# Reading a helical minibinder against a corrinoid adenosyltransferase

Phe109 is the landmark of this site: an aromatic side chain on a loop of the target, with Trp178 close by. The target is a corrinoid adenosyltransferase from Leptospiraceae, a type of enzyme that transfers an adenosyl group from ATP to a corrinoid such as cobalamin. No laboratory measurements inform these notes; the structures and the binding effects are all computed predictions.

Target sequence: MKIYTKKGDSGTTSLASGTRVSKSDPRVELYGTADELNSAIGVSISFLTKDSKLKNSLERIQNLLFELGSELAGYKKKDDSSCILEEDISELEKEIDHWQESLLPLKNFILPGGSSSSSFLHVARTLARRLERELVRYKEEGHEIFAENLRFLNRLSDHLFVAARYANFESKIPEPEWKSRAKGK

The binder is a 71-residue helical protein. In its starting model, Phe10, Phe14, Met44, Leu45 and Leu50 all rest against the target's Phe109. Beside this greasy patch the target's surface is charged: Arg125, Arg129 and Arg133 supply positive charge, while Glu93, Asp97 and Asp158 supply negative.

Starting binder sequence: QSREEKFEPFYDMFSVLARWALKANGGKATKKALKAYEKLVREMLENQGLDDYFDDEDIEALKEILEIQAQ

Predicted starting complex, target first:
Amino acid sequence: MKIYTKKGDSGTTSLASGTRVSKSDPRVELYGTADELNSAIGVSISFLTKDSKLKNSLERIQNLLFELGSELAGYKKKDDSSCILEEDISELEKEIDHWQESLLPLKNFILPGGSSSSSFLHVARTLARRLERELVRYKEEGHEIFAENLRFLNRLSDHLFVAARYANFESKIPEPEWKSRAKGK
Amino acid sequence: QSREEKFEPFYDMFSVLARWALKANGGKATKKALKAYEKLVREMLENQGLDDYFDDEDIEALKEILEIQAQ
């Protein structure tokens, strides 16, 4: 007896490898978190001014996150190398250094917020950290991963933090500072 | 509470300061770069009233962040 089901209706989905898996499969969760991260970056871009210095950088990161997402979902290049290159990681570092030339070193802990773009970049930052933790757990469960994926995500959270500060700087909006209850009494 | 849990809410700020100190001091984890980082961290903690919460052992552990970024 054949049972007809539509794709997706049975709680299954297709990976980039073409394999049908449960929607609760860890690879589907990794891709889903990468998609959320990319979406948060997209929202932040939509609030940037036309002249923003962040736009090209964030759009490039969105393309890299699509590459990363397909790799997390099981896509493999013929030579078994990562889709994320060492150059992609070093470019994040160069951009951090560049944006920080316009910023003062932090004197206080800051709250995520300010401009709408900065607020959503902080959402993206937390999603990058969550994806990194999910990927570490996936590796600890015995699955193979590219080291470049973890290194990229680790550096990306720093990059998104600095980008969020720069978004406030570009917009001339003060970044909110944490007012610790430990101070003064 | 583990040291990792203690650092987690502040990690990106500790990490960005490490990058700042590293770049300002030649890009290598020299004694000079580590001292600069420690100074920035202690100043930030004092400004927030957290210098009693993060002890000297915590600050030594935070220097590992700078060393990792120098690689």
């Amino acid at each position: 007896m054949k049972i007809y089901t539509k794709k997706g209706d049975s709680g299954t989905t297709s990976l980039a490898s073409g394999t049908r898996v449960s929607k609760s499969d860890p690879r589907v969760e990794l891709y889903g978190t990468a998609d959320e991260l990319n979406s948060a970056i997209g929202v932040s871009i939509s609030f940037l001014t036309k002249d923003s210095k962040l736009k090209n950088s964030l759009e490039r990161i969105q393309n890299l996150l699509f590459e990363l997402g397909s790799e997390l979902a099981g896509y493999k290049k013929k030579d078994d190398s990562s889709c994320i290159l060492e150059e992609d990681i070093s470019e994040l570092e160069k951009e951090i250094d560049h944006w920080q030339e316009s910023l003062l070193p932090l004197k206080n802990f800051i709250l995520p917020g300010g401009s709408s773009s900065s607020s959503f970049l902080h959402v993206a930052r937390t999603l990058a950290r969550r994806l990194e933790r999910e990927l570490v757990r996936y590796k600890e469960e015995g699955h193979e991963i590219f080291a470049e994926n973890l290194r990229f995500l680790n550096r990306l959270s720093d990059h998104l933090f600095v980008a969020a500060r720069y978004a406030n700087f570009e917009s001339k909006i003060p970044e909110p500072e944490w007012k610790s209850r430990a101070k003064g009494k | 509470q583990s040291r990792e849990e203690k650092f987690e809410p502040f990690y990106d700020m500790f990490s960005v300061l490490a990058r700042w100190a590293l770049k300002a001091n030649g890009g290598k984890a020299t004694k000079k770069a580590l001292k600069a980082y420690e100074k920035l961290v202690r100043e930030m903690l004092e400004n927030q009233g957290l210098d009693d919460y993060f002890d000297d052992e915590d600050i030594e552990a935070l220097k590992e962040i700078l060393e990792i970024q120098a690689q």

Each candidate below is compared with the template, meaning the best design so far.

## Asn47His

Asn47 sits on the binder's third helix. Its side chain hydrogen-bonds to the backbone of the target's Lys107, and its own backbone hydrogen-bonds to the target's Lys183. The change puts histidine here.

Predicted affinity decreases sharply, so the template stays. The model no longer places the complex with confidence, leaving no new contacts to read. A plausible reason is that the bulkier ring cannot replace the small amide beside Lys107.

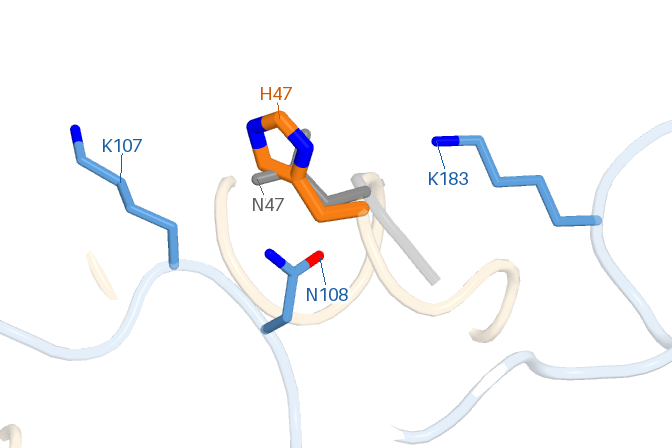
Asn47His laid onto the earlier pose, with the old side chain gray, the new one orange and the target's Lys107, Asn108 and Lys183 blue. Each close-up shows one of several predicted models, with close polar atoms joined by dashes; the discussion ignores those that don't recur across predictions.

## Glu43Lys

Glu43, also on the third helix, forms a salt bridge with the target's Lys107. The change reverses its charge.

The candidate comes out far behind in the prediction, and the template is kept. Its binding pose is too uncertain to interpret. The likely problem is simple: lysine now faces lysine, so attraction becomes repulsion.

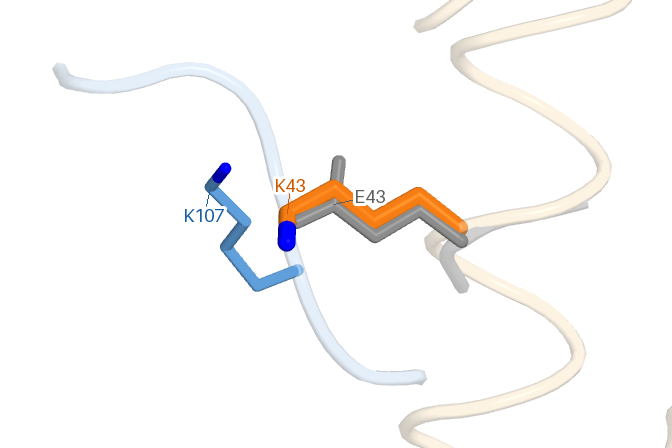
Glu43Lys laid onto the earlier pose, with the target's Lys107.

## Lys23Val

Lys23 lies on the second helix, where it packs against the target's Asp97 and forms a salt bridge with the target's Glu101. Valine removes the charge and shortens the side chain.

Predicted affinity is essentially unchanged, and the template stays. Val23 makes only slight contact with Asp97, and the salt bridge is gone. This suggests that the ion pair, probably exposed to water, contributes little in this design.

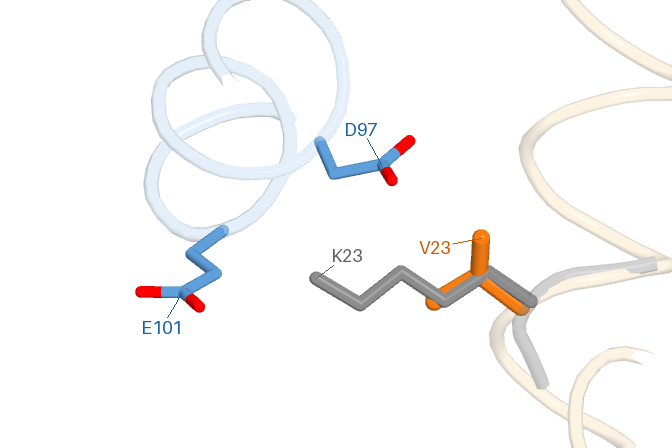
Lys23Val, with the target's Asp97 and Glu101.

## Ser15Glu

Ser15 is on the face of the second helix that meets the target, and it hydrogen-bonds to the target's Asp158. The change introduces a longer, negatively charged side chain.

The change is predicted to weaken binding, so it is not carried forward. No reliable arrangement emerges for Glu15. Negative charge next to Asp158 is the probable cause, since two acids repel where a small hydroxyl could hydrogen-bond.

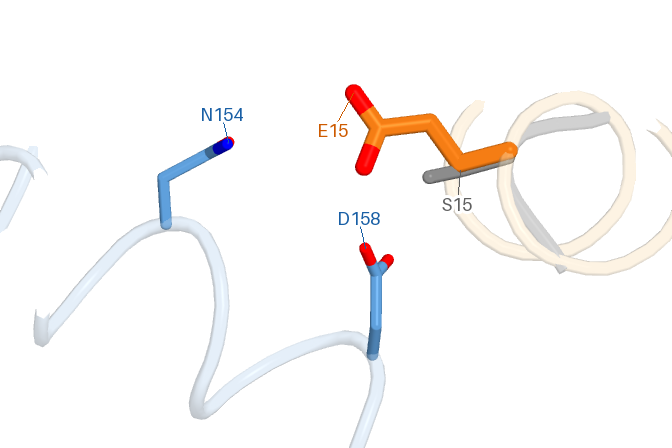
Ser15Glu, with the target's Asn154 and Asp158.

## Trp20Ile/Asn47Gln/Gly49Leu

Three changes arrive together. Trp20, on the second helix, packs against the target's Gln100 and Pro105. Asn47 makes the two hydrogen bonds described above, to Lys107 and Lys183. Gly49, in the loop after the third helix, only grazes the target's Ala182 and Lys183.

Predicted affinity falls by a large margin, and the template remains. With no trustworthy pose for any of the three, the loss cannot be assigned to one of them. Losing the broad aromatic surface at position 20 may contribute.

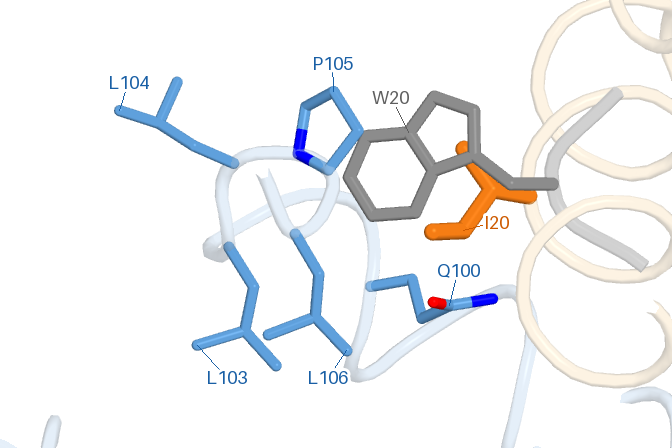
Trp20Ile laid onto the earlier pose, with the target's Gln100, Leu103, Leu104, Pro105 and Leu106.

## Phe10Tyr/Met13Phe/Met44Ile

These three changes surround the target's Phe109. Phe10, in a loop, packs on Phe109 and Trp178. Met13, on the second helix, reaches the target's Leu106, Phe109, Ile110 and Phe161. Met44, on the third helix, covers Lys107, Asn108 and Phe109.

The combination comes out ahead in the prediction and becomes the new template. Tyr10 keeps Phe109 but gives up Trp178; Phe13 loses Ile110 and gains Asn108; Ile44 holds the same three neighbors as before. Elsewhere, Lys23 gains a salt bridge with Asp97, while Glu43 loses its own with Lys107. A better aromatic fit around Phe109 may help, but the changes are not separated here.

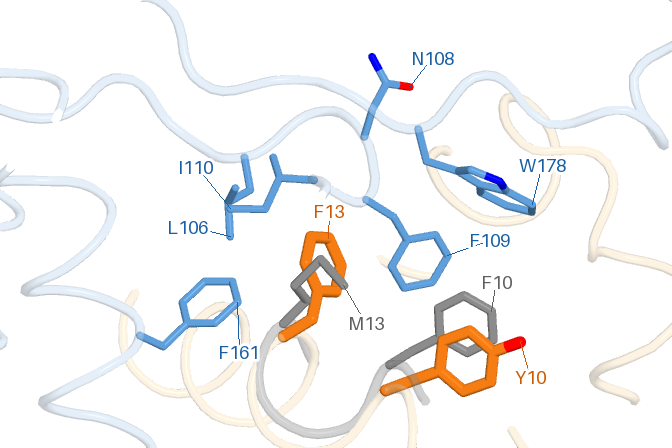
Met13Phe and Phe10Tyr, with the target's Leu106, Asn108, Phe109, Ile110, Phe161 and Trp178.

## Trp20Tyr

Trp20 still packs on the target's Gln100 and Pro105. Tyrosine is a smaller aromatic with a hydroxyl group.

The prediction shows no meaningful difference, so Trp20 stays in the template. Tyr20 keeps Pro105 and loses Gln100. An aromatic ring against the proline is perhaps most of what this position needs.

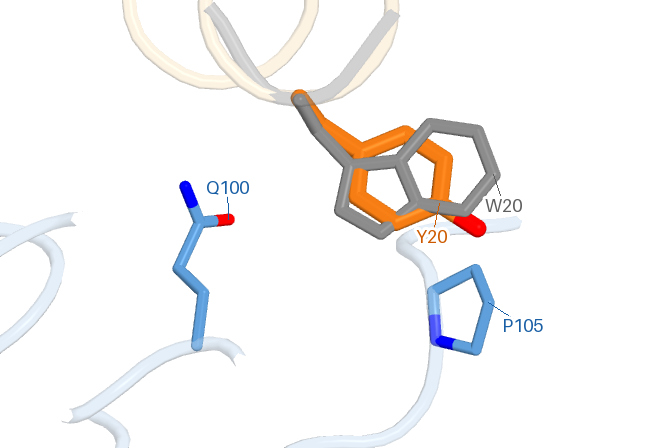
Trp20Tyr, with the target's Gln100 and Pro105.

## Asp12Asn

Asp12, on the second helix, has mixed surroundings. It forms a salt bridge with the target's Arg125, hydrogen-bonds to Ser157 and packs on Arg129 and Phe161, yet it also sits close to the target's Asp158, which carries the same charge. The change swaps its acid for a neutral amide.

The change is predicted to boost binding, and Asn12 joins the template. The new side chain hydrogen-bonds to Arg125, Ser157 and Asp158. Removing the repulsion from Asp158 probably outweighs the lost salt bridge.

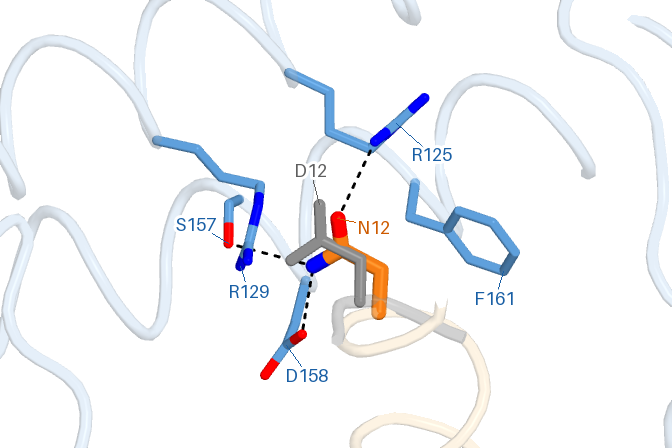
Asp12Asn, with the target's Arg125, Arg129, Ser157, Asp158 and Phe161.

## Leu17Asn

Leu17, on the second helix, makes only marginal contact with the target's Leu106. Asparagine is similar in size but polar.

Predicted affinity drops heavily, and the change is set aside. The computed pose is not dependable. The target contacts do not explain so large a loss; the one clear difference is that a nonpolar side chain has become polar.

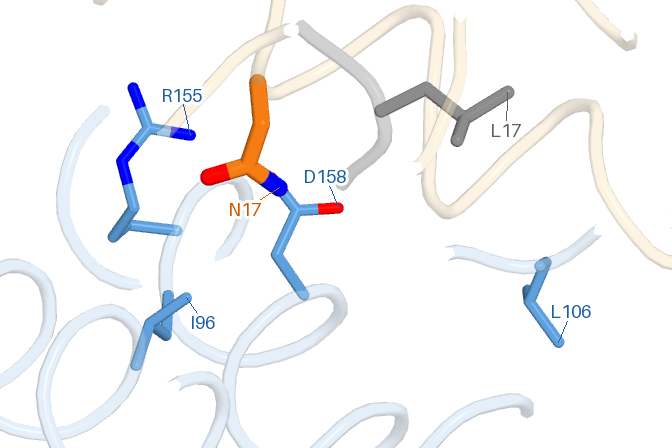
Leu17Asn laid onto the earlier pose, with the target's Ile96, Leu106, Arg155 and Asp158.

## Phe7Gln/Tyr10Gly/Arg19Ala

Phe7, on the first helix, scarcely meets the target's Met1. Tyr10 packs on the target's Phe109. Arg19, on the second helix, packs on Glu93, Ile96 and Asp97 of the target and forms a salt bridge with Asp97. All three change at once, to glutamine, glycine and alanine.

This candidate falls far behind in the prediction, and the template is unchanged. No confident placement is found. The set removes an aromatic ring from Phe109 and a positive charge from an acidic patch, either of which could hurt, but nothing here tells them apart.

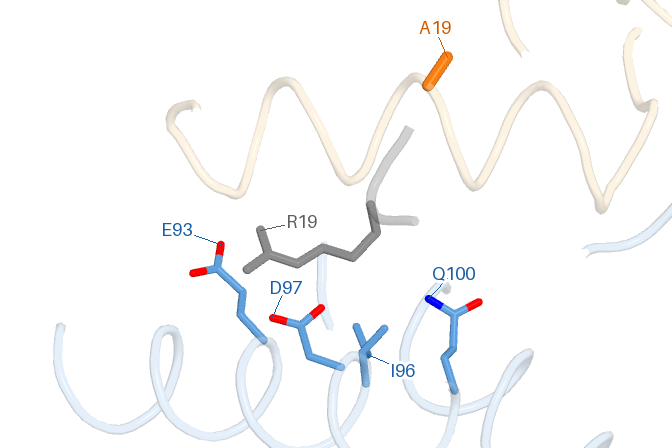
Arg19Ala laid onto the earlier pose, with the target's Glu93, Ile96, Asp97 and Gln100.

## Glu8Trp

Glu8, on the first helix, forms salt bridges with the target's Arg129 and Arg133, and its backbone hydrogen-bonds to Arg129. Tryptophan replaces the acid with a large neutral ring.

The change is predicted to diminish binding severely, so Glu8 stays. The model gives no pose worth reading. Two arginines losing their negatively charged partner is the likeliest explanation.

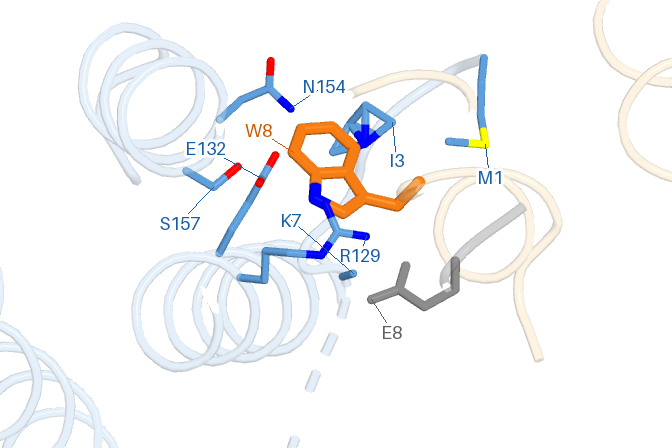
Glu8Trp laid onto the earlier pose, with the target's Met1, Ile3, Lys7, Arg129, Glu132, Asn154 and Ser157.

## Lys23Asn

In this template Lys23 packs on the target's Asp97 and pairs with the target's Glu101. Asparagine is shorter and uncharged.

Predicted affinity decreases by a wide margin, and the lysine is retained. The pose is lost as well. Missing charge alone is a poor explanation, because valine at this position cost nothing noticeable in the starting design. The contacts leave the result unexplained.

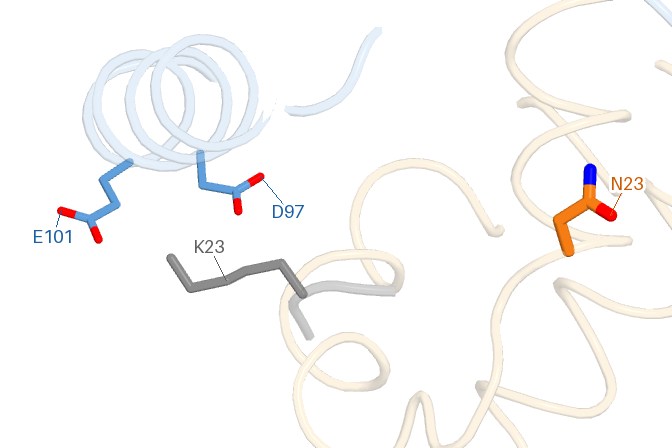
Lys23Asn laid onto the earlier pose, with the target's Asp97 and Glu101.

## Gln48Asn

Gln48, on the third helix, packs on the target's Asn108, Phe109 and Trp178. Its side chain hydrogen-bonds to the backbones of Phe109 and Trp178, and its own backbone hydrogen-bonds to Ser180. Asparagine carries the same amide on a shorter side chain.

Here the candidate is predicted to strengthen binding, and Asn48 enters the template. Asn48 hydrogen-bonds to the target's Asn108, packs on Trp178 and Ser180, and keeps the backbone bond to Ser180. The shorter amide may simply fit better, though the contact changes alone do not prove it.

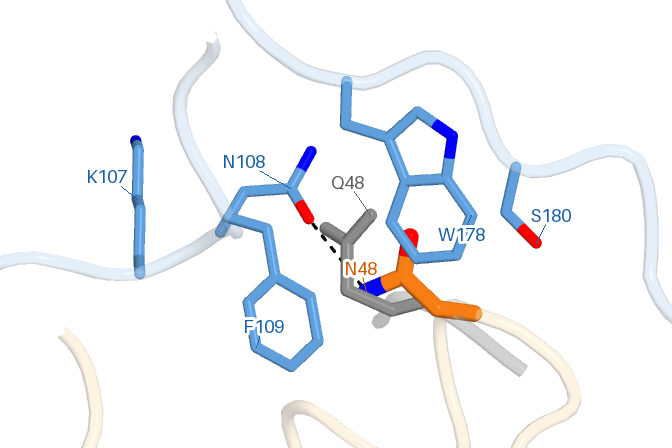
Gln48Asn, with the target's Lys107, Asn108, Phe109, Trp178 and Ser180.

## Asn12Gly

Asn12 hydrogen-bonds to the target's Arg125, Ser157 and Asp158 and packs on Arg125, Ser157 and Phe161. Glycine removes the whole side chain.

A large decrease in predicted affinity follows, and Asn12 remains. Only a faint touch on Phe161 survives. The loss of every side-chain hydrogen bond is a natural explanation; glycine's flexibility within a helix may add to the cost.

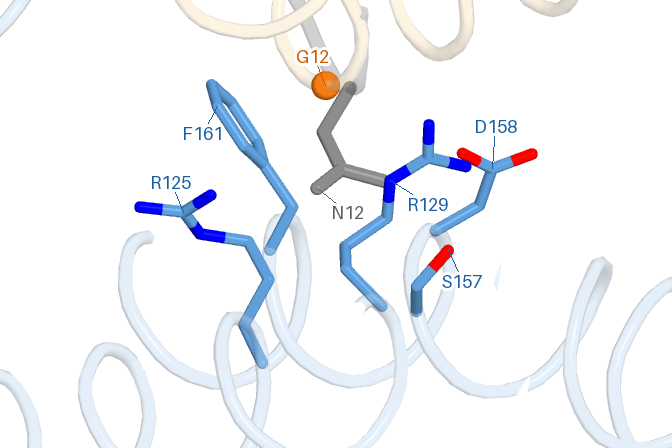
Asn12Gly, with the target's Arg125, Arg129, Ser157, Asp158 and Phe161.

## Leu17Asn, on the updated template

The same change is tried again, now alongside Asn48. Leu17 still has only a marginal contact with the target's Leu106.

Once more the candidate lands far behind in the prediction, and leucine stays. The pose is again unresolved. The repeat supports the idea that a polar side chain is poorly tolerated here, for reasons the interface does not reveal.

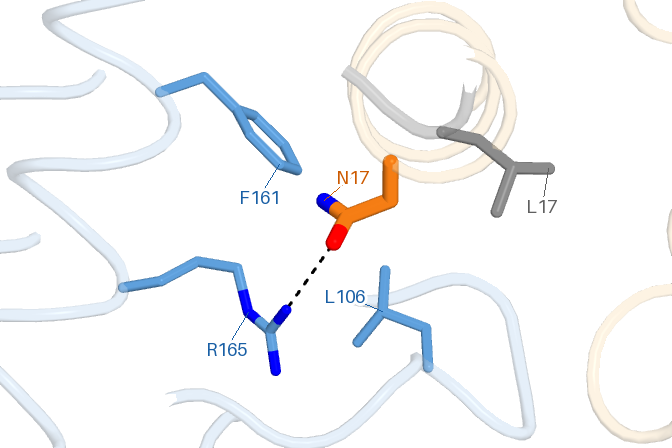
Leu17Asn, with the target's Leu106, Phe161 and Arg165.

## Phe13Leu

Phe13 packs on the target's Leu106, Asn108, Phe109 and Phe161. Leucine is nonpolar too, but smaller and without a ring.

The change is predicted to weaken binding, and Phe13 is kept. Leu13 holds on to Leu106 and Phe109 but loses Asn108 and Phe161. New contacts elsewhere, including Leu45 on Phe109, do not make up the difference. The smaller side chain probably covers too little of the patch.

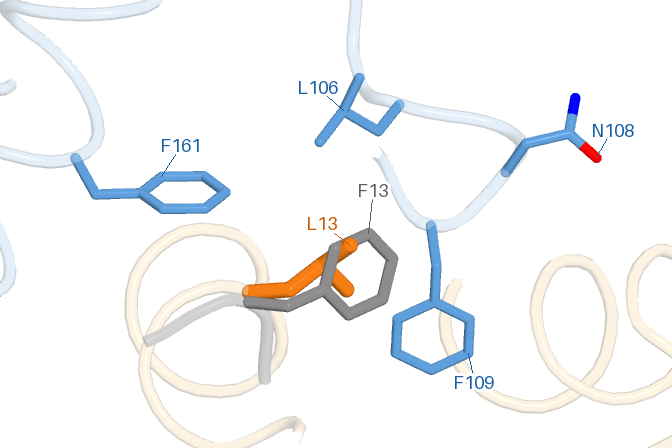
Phe13Leu, with the target's Leu106, Asn108, Phe109 and Phe161.

## Phe13Ile/Asn48Arg/Asp51Phe

Phe13 fills the same four-residue patch. Asn48 hydrogen-bonds to the target's Asn108 and packs on Trp178 and Ser180. Asp51, in the loop after the third helix, forms a salt bridge with the target's Lys185. The changes bring in isoleucine, arginine and phenylalanine.

Predicted affinity collapses, and the template holds. No interface can be read with confidence. Together the changes shrink an aromatic contact, put positive charge near a lysine-rich stretch and remove an acid from Lys185; their shares in the loss are unknown.

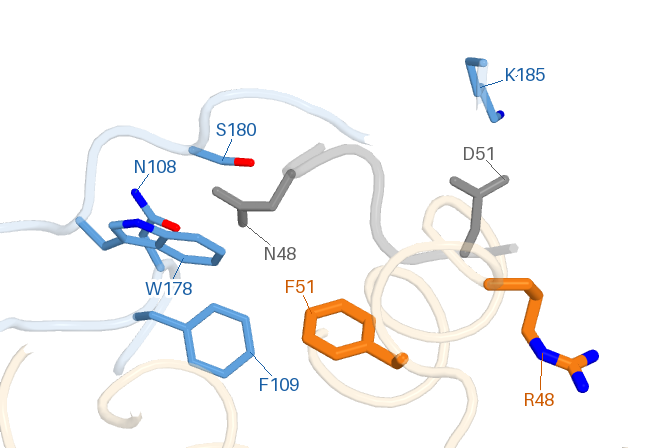
Asn48Arg and Asp51Phe laid onto the earlier pose, with the target's Asn108, Phe109, Trp178, Ser180 and Lys185.

## Lys23Asn, on the updated template

Lys23 now both packs on and forms a salt bridge with the target's Asp97. Asparagine is tested here again.

The prediction again puts the candidate far behind, so Lys23 stays. As before, the pose is not credible. Losing the bond to Asp97 may contribute, but the tolerance for valine in the starting design still argues against charge as the full answer.

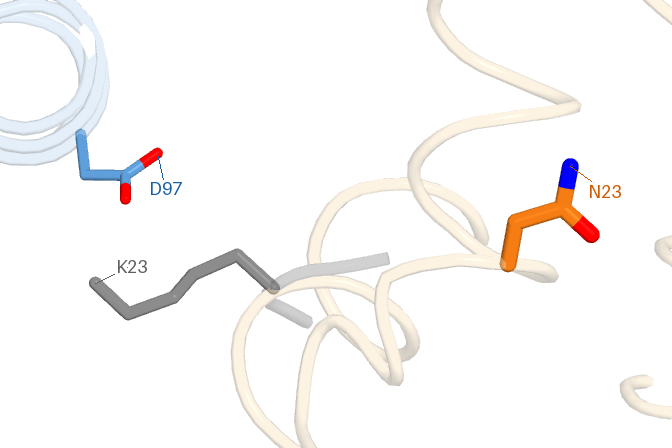
Lys23Asn laid onto the earlier pose, with the target's Asp97.

## The resulting design

The best design carries Phe10Tyr, Asp12Asn, Met13Phe, Met44Ile and Gln48Asn, and its predicted affinity is far above that of the starting binder.

Final binder sequence: QSREEKFEPYYNFFSVLARWALKANGGKATKKALKAYEKLVREILENNGLDDYFDDEDIEALKEILEIQAQ

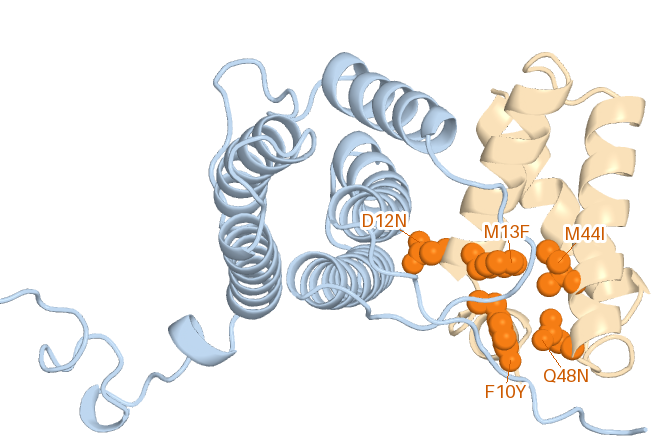
The whole final complex, with the target pale blue, the binder pale orange and the side chains that differ from the start shown as orange spheres.

## What this target wants from a binder

The predictions favor a nonpolar, largely aromatic surface around the target's Phe109. Binder position 13 is the clearest case: phenylalanine beats leucine when that change is made alone. Tyr10 and Ile44 belong to a favorable combination, so their separate value is unknown. At position 20, tryptophan and tyrosine look equivalent against Pro105; isoleucine appears only in a failed combination.

Next to Asp158, the predictions favor small, neutral, polar side chains. Asparagine at position 12 does better than aspartate and far better than glycine, and serine at 15 does better than glutamate. Near Asn108 and Trp178, asparagine at 48 is preferred to glutamine.

Charge should complement the target. Glu8 suits Arg129 and Arg133, and tryptophan there is strongly disfavored. Lysine at 43, facing Lys107, is also costly in the starting design, although the final model no longer shows Glu43's salt bridge. Arg19 and Asp51 sit opposite Asp97 and Lys185 in sensible pairings, but they were changed only within groups.

Some positions call for caution without a clear mechanism. Asn47 tolerates histidine poorly, Leu17 twice rejects asparagine, and so does Lys23, despite accepting valine in the starting design. The predictions favor leaving these three residues alone, avoiding acids beside Asp158, and keeping the aromatic cover over Phe109.